Mutating a minibinder against the response regulator YesN

The target was the two-component response regulator YesN from Lebetimonas, or possibly one domain of it.

Target sequence: MQELKQLNVLFVEDDELVRDAFTLLVENLFKNFYTAKDSYEALEIYKKHNIDLVITDIKMPKLSGLDLASIIKKENKEQIILVITAFSDMDYMKKAIDIGIDGYLTKPVFKESLFKTLKKFANIIIERKKSQEYLIILKNLIEEKNYPVCISKNNQIIISNQIFKNIFSEIDNLEEFEEKYNIEFDFSKEKTETISNKKFLIKAAPFSDSYYKIEFKEADVL

Starting binder: GPEVSIKQLIDIVSFYFGDVFKKAKEQLIDALFKMIEESGEPDEYKVFITFSEFFDLMRKYFTDSSDEQILIYADDIFDMLLN

Predicted complex (target, then binder):
């Protein structure tokens, strides 16, 4: 369970026995482990600490676990939230899907189901952290260029340098860029295009799995 | 056979079932707390129960469950505490 050692986990449960039980099972498995007795305490802990995984019971007084999840998802759409609930109820299932709850654990909570679920989401969280670190490195590298540069993944513009943003604005994908500026990217060769009355030599080169680096070097004009 | 702390067992039972089997679970937890009280031990974490004793308690209160199902629950709960 080495994957779990990298996680900061918040467990939200109003029943002291249940909080003590989960603490007993997992406190030595995580990087940091926090418990909250209600949604208000959970939000205070969430804002104070970097939380990788939120685990909450649905039924809590005042603000439910689904209400808590909704608040957190509004602030961070990518936050992994697991819900522990009694036997599935269609209304809770529909609401959880609409909020974007990432996983469910039904009671009785079997040991195998619990740890299989924790390991699954630990791996997802670890891969996201690696991707975020990679993007920070890439952003620093392209920010050093004195010409517009962006990095795309599957049609999405995932990062761009400040020069790109100043000249081309905040555009989220390659199709939108092509439509706005009436161009067509060529991923096989360099191509000269005129954009906003300037000539650019555009080079779209593969960078890594499904990633392209797109450079816009100002071409000589007459 | 292996023994587990009754206090830890109460905590795991509470987590494991949550609000399902509520009446049986509450009766089981009450029985387990009573065993701690009757022990006279000031440290509630130093009162122990065997698997056989726990299984028999579960059979007493989980009357709508088969012995096979109760054995599955009891074994899983004990395994959480021992491993």
């Amino acid at each position: 369970m080495q994957e779990l050692k990298q996680l900061n986990v918040l467990f939200v449960e109003d029943d002291e026995l249940v909080r003590d039980a989960f603490t007993l099972l997992v406190e030595n498995l995580f990087k940091n482990f926090y418990t909250a007795k209600d949604s208000y305490e959970a939000l205070e802990i969430y804002k104070k600490h970097n939380i990788d995984l939120v685990i909450t019971d649905i039924k809590m007084p005042k603000l439910s676990g689904l209400d808590l999840a909704s608040i957190i998802k509004k602030e961070n759409k990518e936050q992994i939230i697991l819900v522990i609930t009694a036997f599935s109820d269609m209304d809770y299932m529909k609401k959880a899907i609409d909020i974007g709850i990432d996983g469910y654990l039904t009671k009785p909570v079997f040991k195998e189901s619990l740890f299989k679920t924790l390991k699954k989401f630990a791996n997802i969280i670890i891969e996201r952290k690696k991707s975020q670190e990679y993007l920070i490195i890439l952003k620093n590298l392209i920010e050093e260029k004195n010409y517009p540069v962006c990095i795309s993944k599957n049609n999405q513009i995932i990062i761009s340098n400040q020069i790109f943003k100043n000249i081309f604005s905040e555009i989220d994908n390659l199709e939108e860029f092509e439509e706005k500026y009436n161009i067509e990217f060529d991923f096989s060769k360099e191509k000269t295009e005129t954009i906003s009355n300037k000539k650019f030599l555009i080079k779209a080169a593969p960078f890594s799995d499904s990633y392209y680096k797109i450079e816009f070097k100002e071409a000589d004009v007459l | 056979g292996p023994e587990v702390s009754i206090k830890q067992l109460i905590d795991i039972v509470s987590f494991y079932f949550g609000d399902v089997f509520k009446k049986a679970k509450e009766q089981l937890i009450d029985a387990l707390f009573k065993m701690i009280e009757e022990s006279g031990e000031p440290d509630e974490y130093k009162v122990f129960i065997t698997f056989s004793e726990f299984f028999d308690l579960m059979r007493k209160y989980f009357t709508d469950s088969s012995d096979e199902q109760i054995l599955i629950y009891a074994d899983d709960i004990f395994d959480m505490l021992l491993n």

All structures and binding outcomes here were computed, with no affinity measurements behind them.

The first variant combined F15Y, written F15→Y, with F21→H. The binder's F15, in helix 1, lay against the target's V18, A21, F22, L25, V109 and L114, while its loop residue F21 grazed target P108. Predicted affinity fell, and no reliable complex emerged. A hydroxyl may be costly in such nonpolar surroundings, though either mutation could have been responsible.

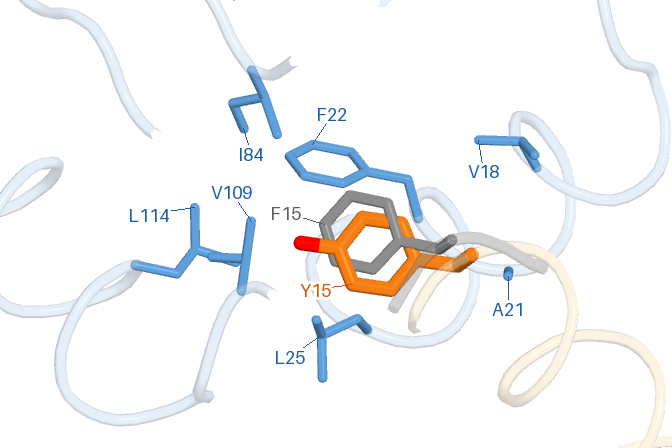
F15→Y, with the old side chain in gray, the new one in orange and target residues, including V18, F22, V109 and L114, in blue. In every panel, a dashed line is a polar contact in that particular model; some don't hold up in repeat predictions, and the text doesn't count them.

The next variant made D11→R in helix 1 and D76→Y in helix 4. Binder D11 touched target A21, close to the like-charged D20. Binder D76 rested on target F110 and hydrogen-bonded to the backbone of K111. The predicted effect was negative, and the binding mode became uncertain. Added bulk or the loss of that hydrogen bond may have outweighed any relief of charge repulsion.

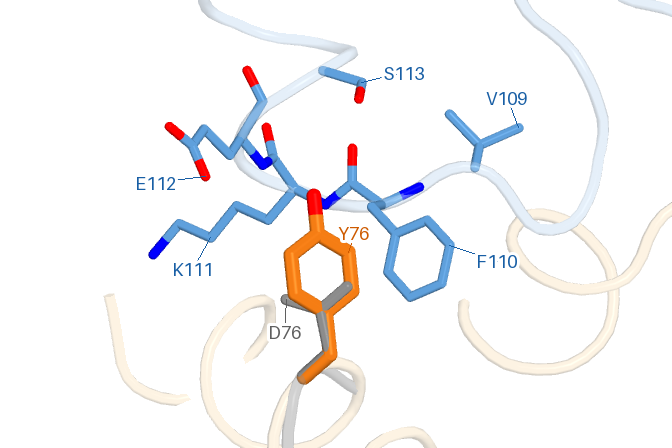
D76→Y near target F110 and K111, with the variant laid onto the earlier design's pose.

D19→R changed a binder loop residue that formed salt bridges with the target's K59 and K107. The modelled interaction got weaker, with no dependable placement of the binder. Putting a positive charge beside these lysines probably turned attraction into repulsion.

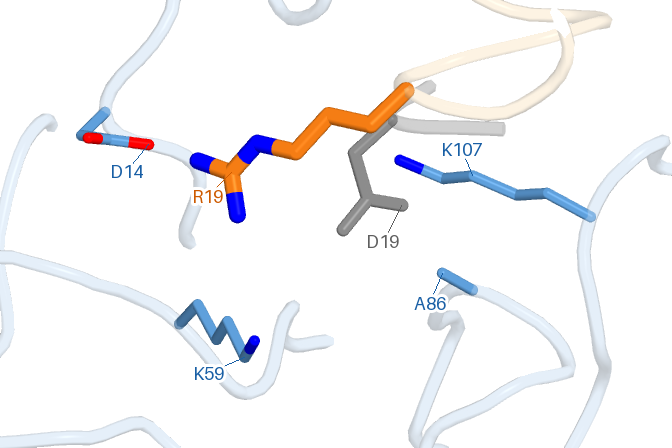
D19→R with target D14, K59, A86 and K107.

S14→L, F15→W and Y16→A came together in helix 1. Binder S14 touched target L17, and F15 occupied its nonpolar patch. Binder Y16 lay on target P108, V109 and F110, with a backbone-to-backbone hydrogen bond to V109. The combination was predicted to weaken binding and gave no trustworthy pose. Tryptophan may have crowded the patch and alanine left a gap, but the effects could not be separated.

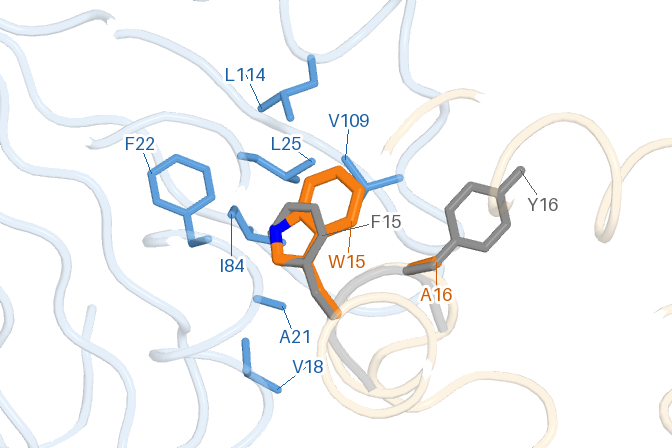
F15→W and Y16→A, laid onto the earlier design's pose, with target residues including F22, L25, V109 and L114.

Y16→H then altered that same contact with target P108, V109 and F110 on its own. Predicted affinity fell, and the complex could not be modelled with confidence. The smaller, polar histidine ring perhaps offered too little nonpolar surface here.

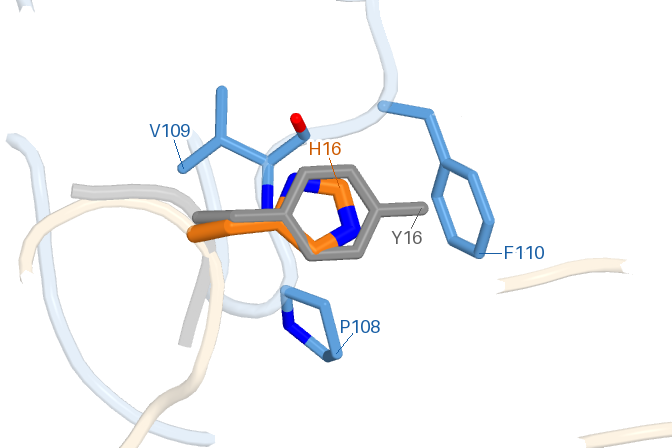
Y16→H beside target P108, V109 and F110, laid onto the earlier design's pose.

D79→E lengthened a helix 4 residue that made a salt bridge and a backbone hydrogen bond with target K111. The predicted effect was negative, leaving the pose unresolved. Since the charge was unchanged, reach or flexibility may have mattered. The starting binder was still the working design.

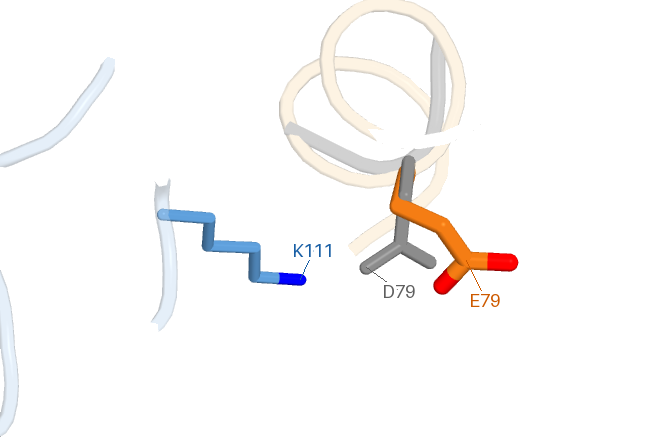
D79→E beside target K111.

D11→S was paired with N83→Q. Binder D11 sat on target A21 near the acidic D20, and the C-terminal N83 only brushed target K111. Predicted affinity rose, and this variant became the working design. S11 kept the A21 contact and Q83 hydrogen-bonded to the backbone of target L25, although binder D19 lost its bridge to target K107. Relief of repulsion and the new bond were both plausible contributors.

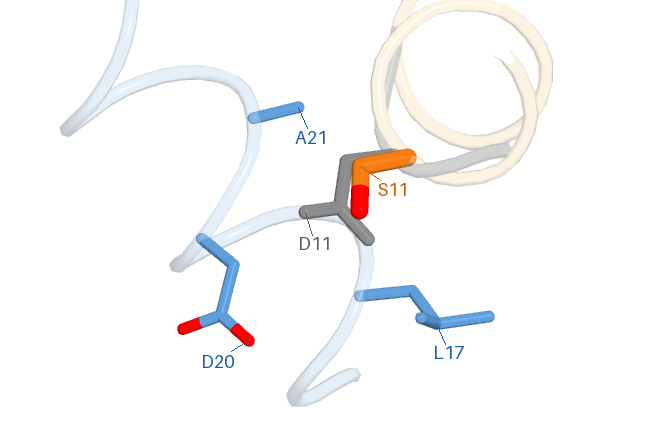
D11→S with target L17, D20 and A21.

Y16→F removed the hydroxyl from the binder ring lying on target P108, V109 and F110. The modelled interaction got stronger, and the mutation joined the working design. F16 kept those contacts and the backbone bond. Binder I72 and M80 gained contact with target F110, and the D19 bridge to K107 returned. Meanwhile binder I12 left target L24, and D79 and Q83 lost their hydrogen bonds involving backbone atoms. Dropping the hydroxyl may have let helix 4 settle more closely on F110.

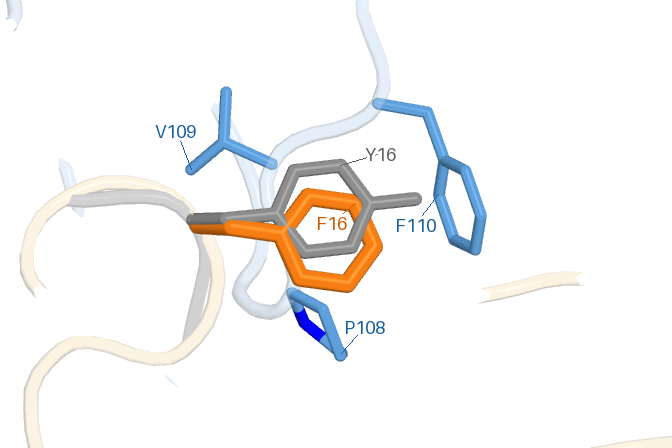
Y16→F against target P108, V109 and F110.

I12→M, F16→K and R59→K followed. Binder I12 touched target A21 and L25, F16 covered target P108 through F110, and R59, in helix 3, had no persistent target contact. This set was predicted to strengthen binding, and all of it entered the working design. M12 touched only A21. K16 lay on P108 and F110, kept the backbone pairing with V109 and added a hydrogen bond to that residue's backbone. Binder S11 reached target L17, F21 settled on P108 and Q83 regained its bond to L25, while F15 lost L25. Lysine's nonpolar stem and polar tip may suit this site, but no mutation could be credited individually.

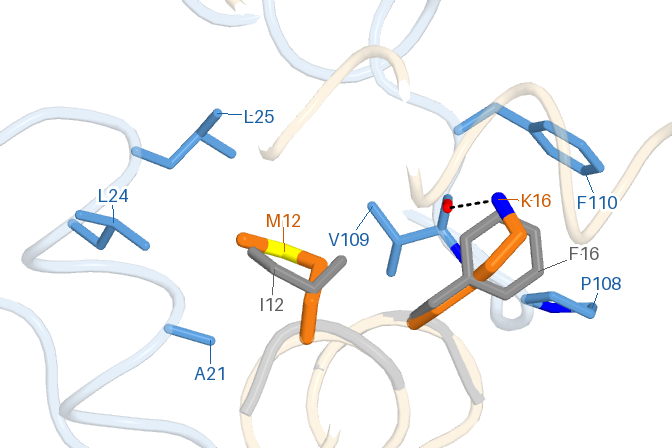
F16→K and I12→M with target A21, L24, L25, P108, V109 and F110.

Q83→L replaced the binder's terminal glutamine, which was hydrogen-bonded to the backbone of target L25. Predicted affinity fell. L83 leaned on target K111 instead, and binder S11 lost contact with target L17. A nonpolar side chain may be poorly suited to this chain end.

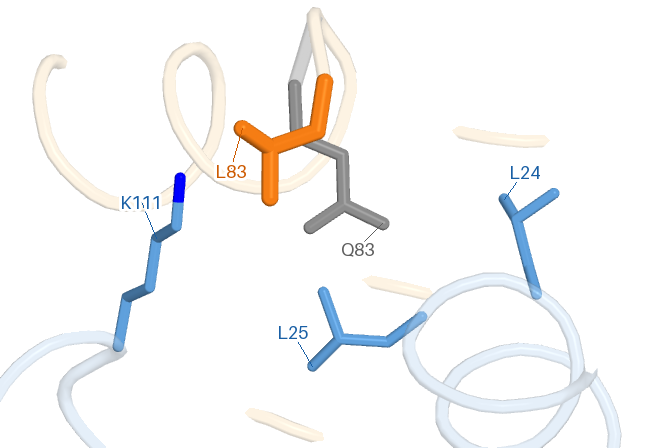
Q83→L with target L24, L25 and K111.

K25→S changed a residue in the binder's helix 2 with no lasting target contact. Predicted affinity stayed about the same, so the working design was retained. S25 also stayed clear of the target. Binder D19 lost its bridge to target K107 and F21 lost P108, suggesting that neither contact was decisive.

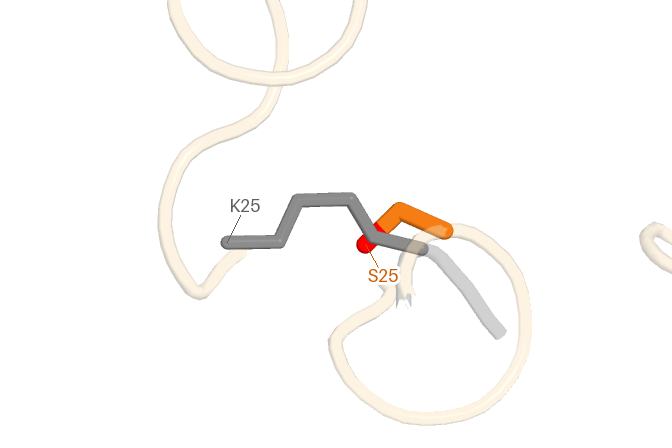
K25→S, with no target residue near enough to be drawn.

I10→V in helix 1 was combined with L81→R in helix 4. Binder I10 rested on target L17, and L81 skimmed target L24. The modelled interaction got much weaker. V10 still touched L17, but R81 made no stable target contact. Binder Q8 lost target L24 and S11 lost L17, while M12 picked up L24. Either mutation might have disturbed how helix 1 was seated.

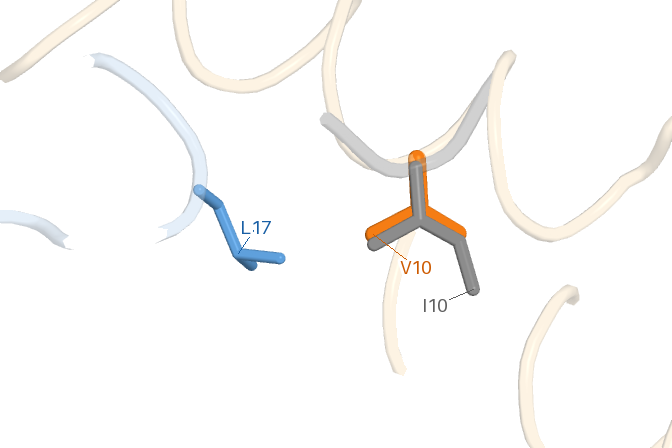
I10→V beside target L17.

I10→V appeared again, now with V20→R. Besides trimming the residue on target L17, this replaced a binder loop valine nestled against target A86, K107 and P108. Predicted affinity fell sharply. V10 kept L17, and R20 kept A86 and K107, hydrogen-bonding to the latter's backbone, but both R20 and binder F21 were now off P108. Arginine may have been too long or too positive beside K107. I10→V was also suspect, being shared by both large predicted losses, but was never tested alone.

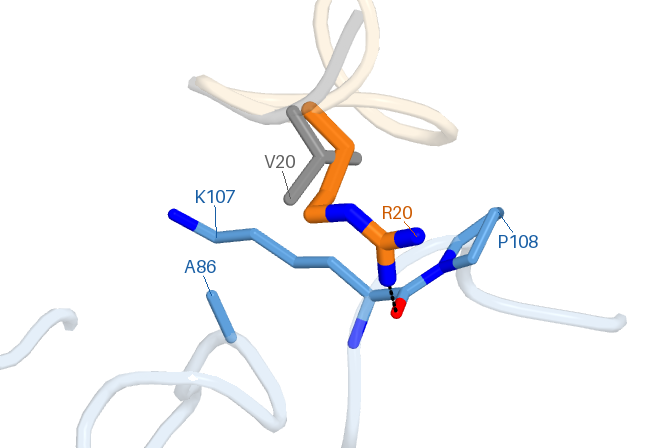
V20→R with target A86, K107 and P108.

Another variant carried G1→E, A24→S and Q83→N. Binder G1, at the N-terminus, and A24, in helix 2, had no regular target contacts, whereas Q83 bonded to the backbone of target L25. The predicted effect was roughly neutral, and the working design stood. E1 and S24 remained away from the target, and N83 just grazed target K111. The Q83 hydrogen bond therefore seemed dispensable, and leucine's earlier penalty may have reflected its nonpolar character instead.

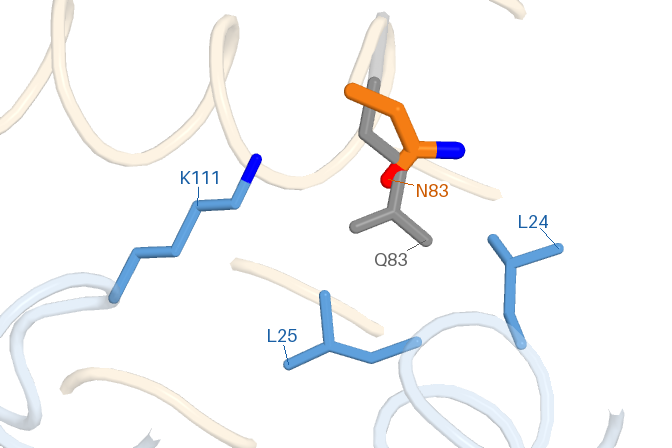
Q83→N with target L24, L25 and K111.

K16→R and D19→E each preserved a charge. Binder K16 lay on target P108 and F110 and bonded to the V109 backbone, while D19 bridged to target K59 and K107. Together they were predicted to weaken binding greatly, and no convincing pose remained. One or both sites probably depended on side-chain shape as well as charge.

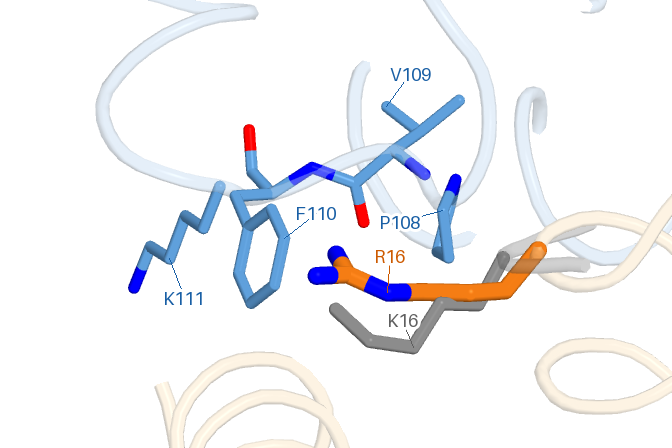
K16→R near target P108, V109, F110 and K111, laid onto the earlier design's pose.

V20→M came with D76→P. Binder V20 sat against target A86, K107 and P108, and D76 touched target F110 and bonded to the K111 backbone. The predicted effect was strongly negative, with the binder's position left in doubt. Proline could have distorted helix 4 while removing that bond, and methionine may have overfilled the valine's site.

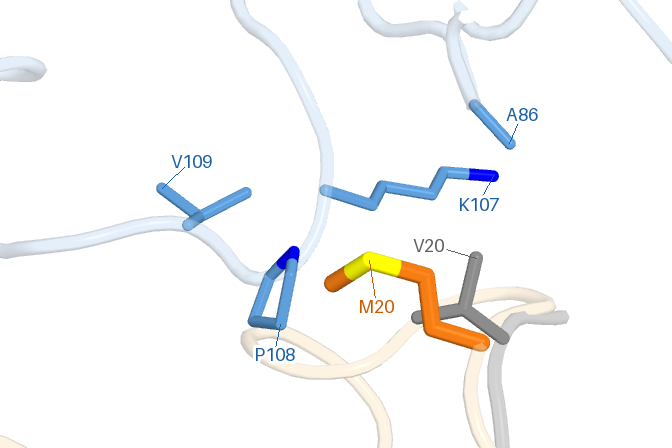
V20→M near target A86, K107 and P108, laid onto the earlier design's pose.

M12→T shortened the helix 1 side chain resting on target A21. Predicted affinity fell steeply. T12 scarcely reached A21. Isoleucine and methionine had both been accommodated, so the position probably needed a larger nonpolar side chain than threonine.

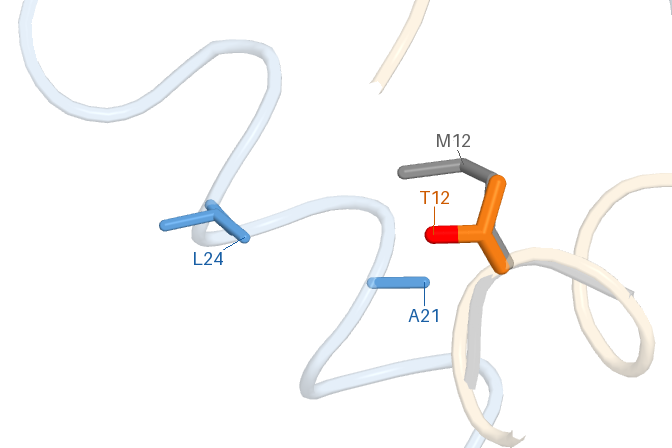
M12→T with target A21 and L24.

The best design overall carried D11→S, I12→M, Y16→K, R59→K and N83→Q. Its predicted binding was far stronger than the starting binder's, and its interface was modelled with confidence.

Final binder: GPEVSIKQLISMVSFKFGDVFKKAKEQLIDALFKMIEESGEPDEYKVFITFSEFFDLMKKYFTDSSDEQILIYADDIFDMLLQ

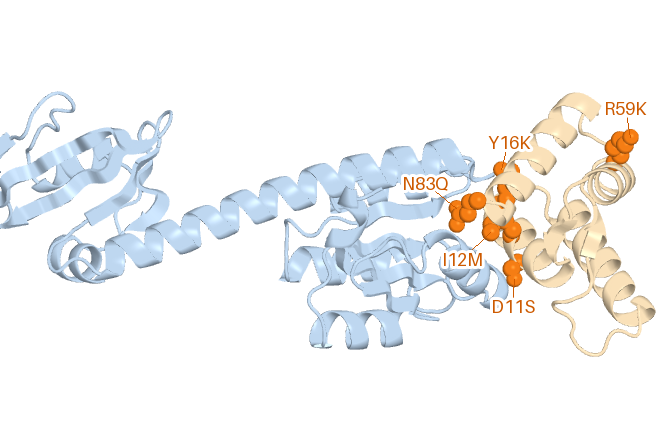
The whole final complex, with the target in pale blue, the binder in pale orange and side chains that differ from the start as orange spheres.

The predictions favor a binder whose helix 1 covers the target's nonpolar surface, with phenylalanine at 15 against target V18, A21, F22, V109 and L114, a sizeable nonpolar residue at 12 on A21, and isoleucine at 10 on L17. At binder position 11, near target D20, they lean toward a small neutral residue. Position 16 should pair with the target's V109 backbone and cover P108 and F110, as phenylalanine and lysine both did.

In the following binder loop, the models favor aspartate at 19 facing target K59 and K107, and compact valine at 20. In helix 4, they favor keeping I72, Y73 and M80 on target F110 and aspartates at 76 and 79 by K111, followed by a polar residue at 83. The clearest things to avoid in the binder are threonine at 12, histidine at 16, arginine at 19, glutamate at 79 and leucine at 83. Larger residues at 15 or 20, valine at 10 and replacements at 76 also accompanied predicted losses, but only in combination with other mutations.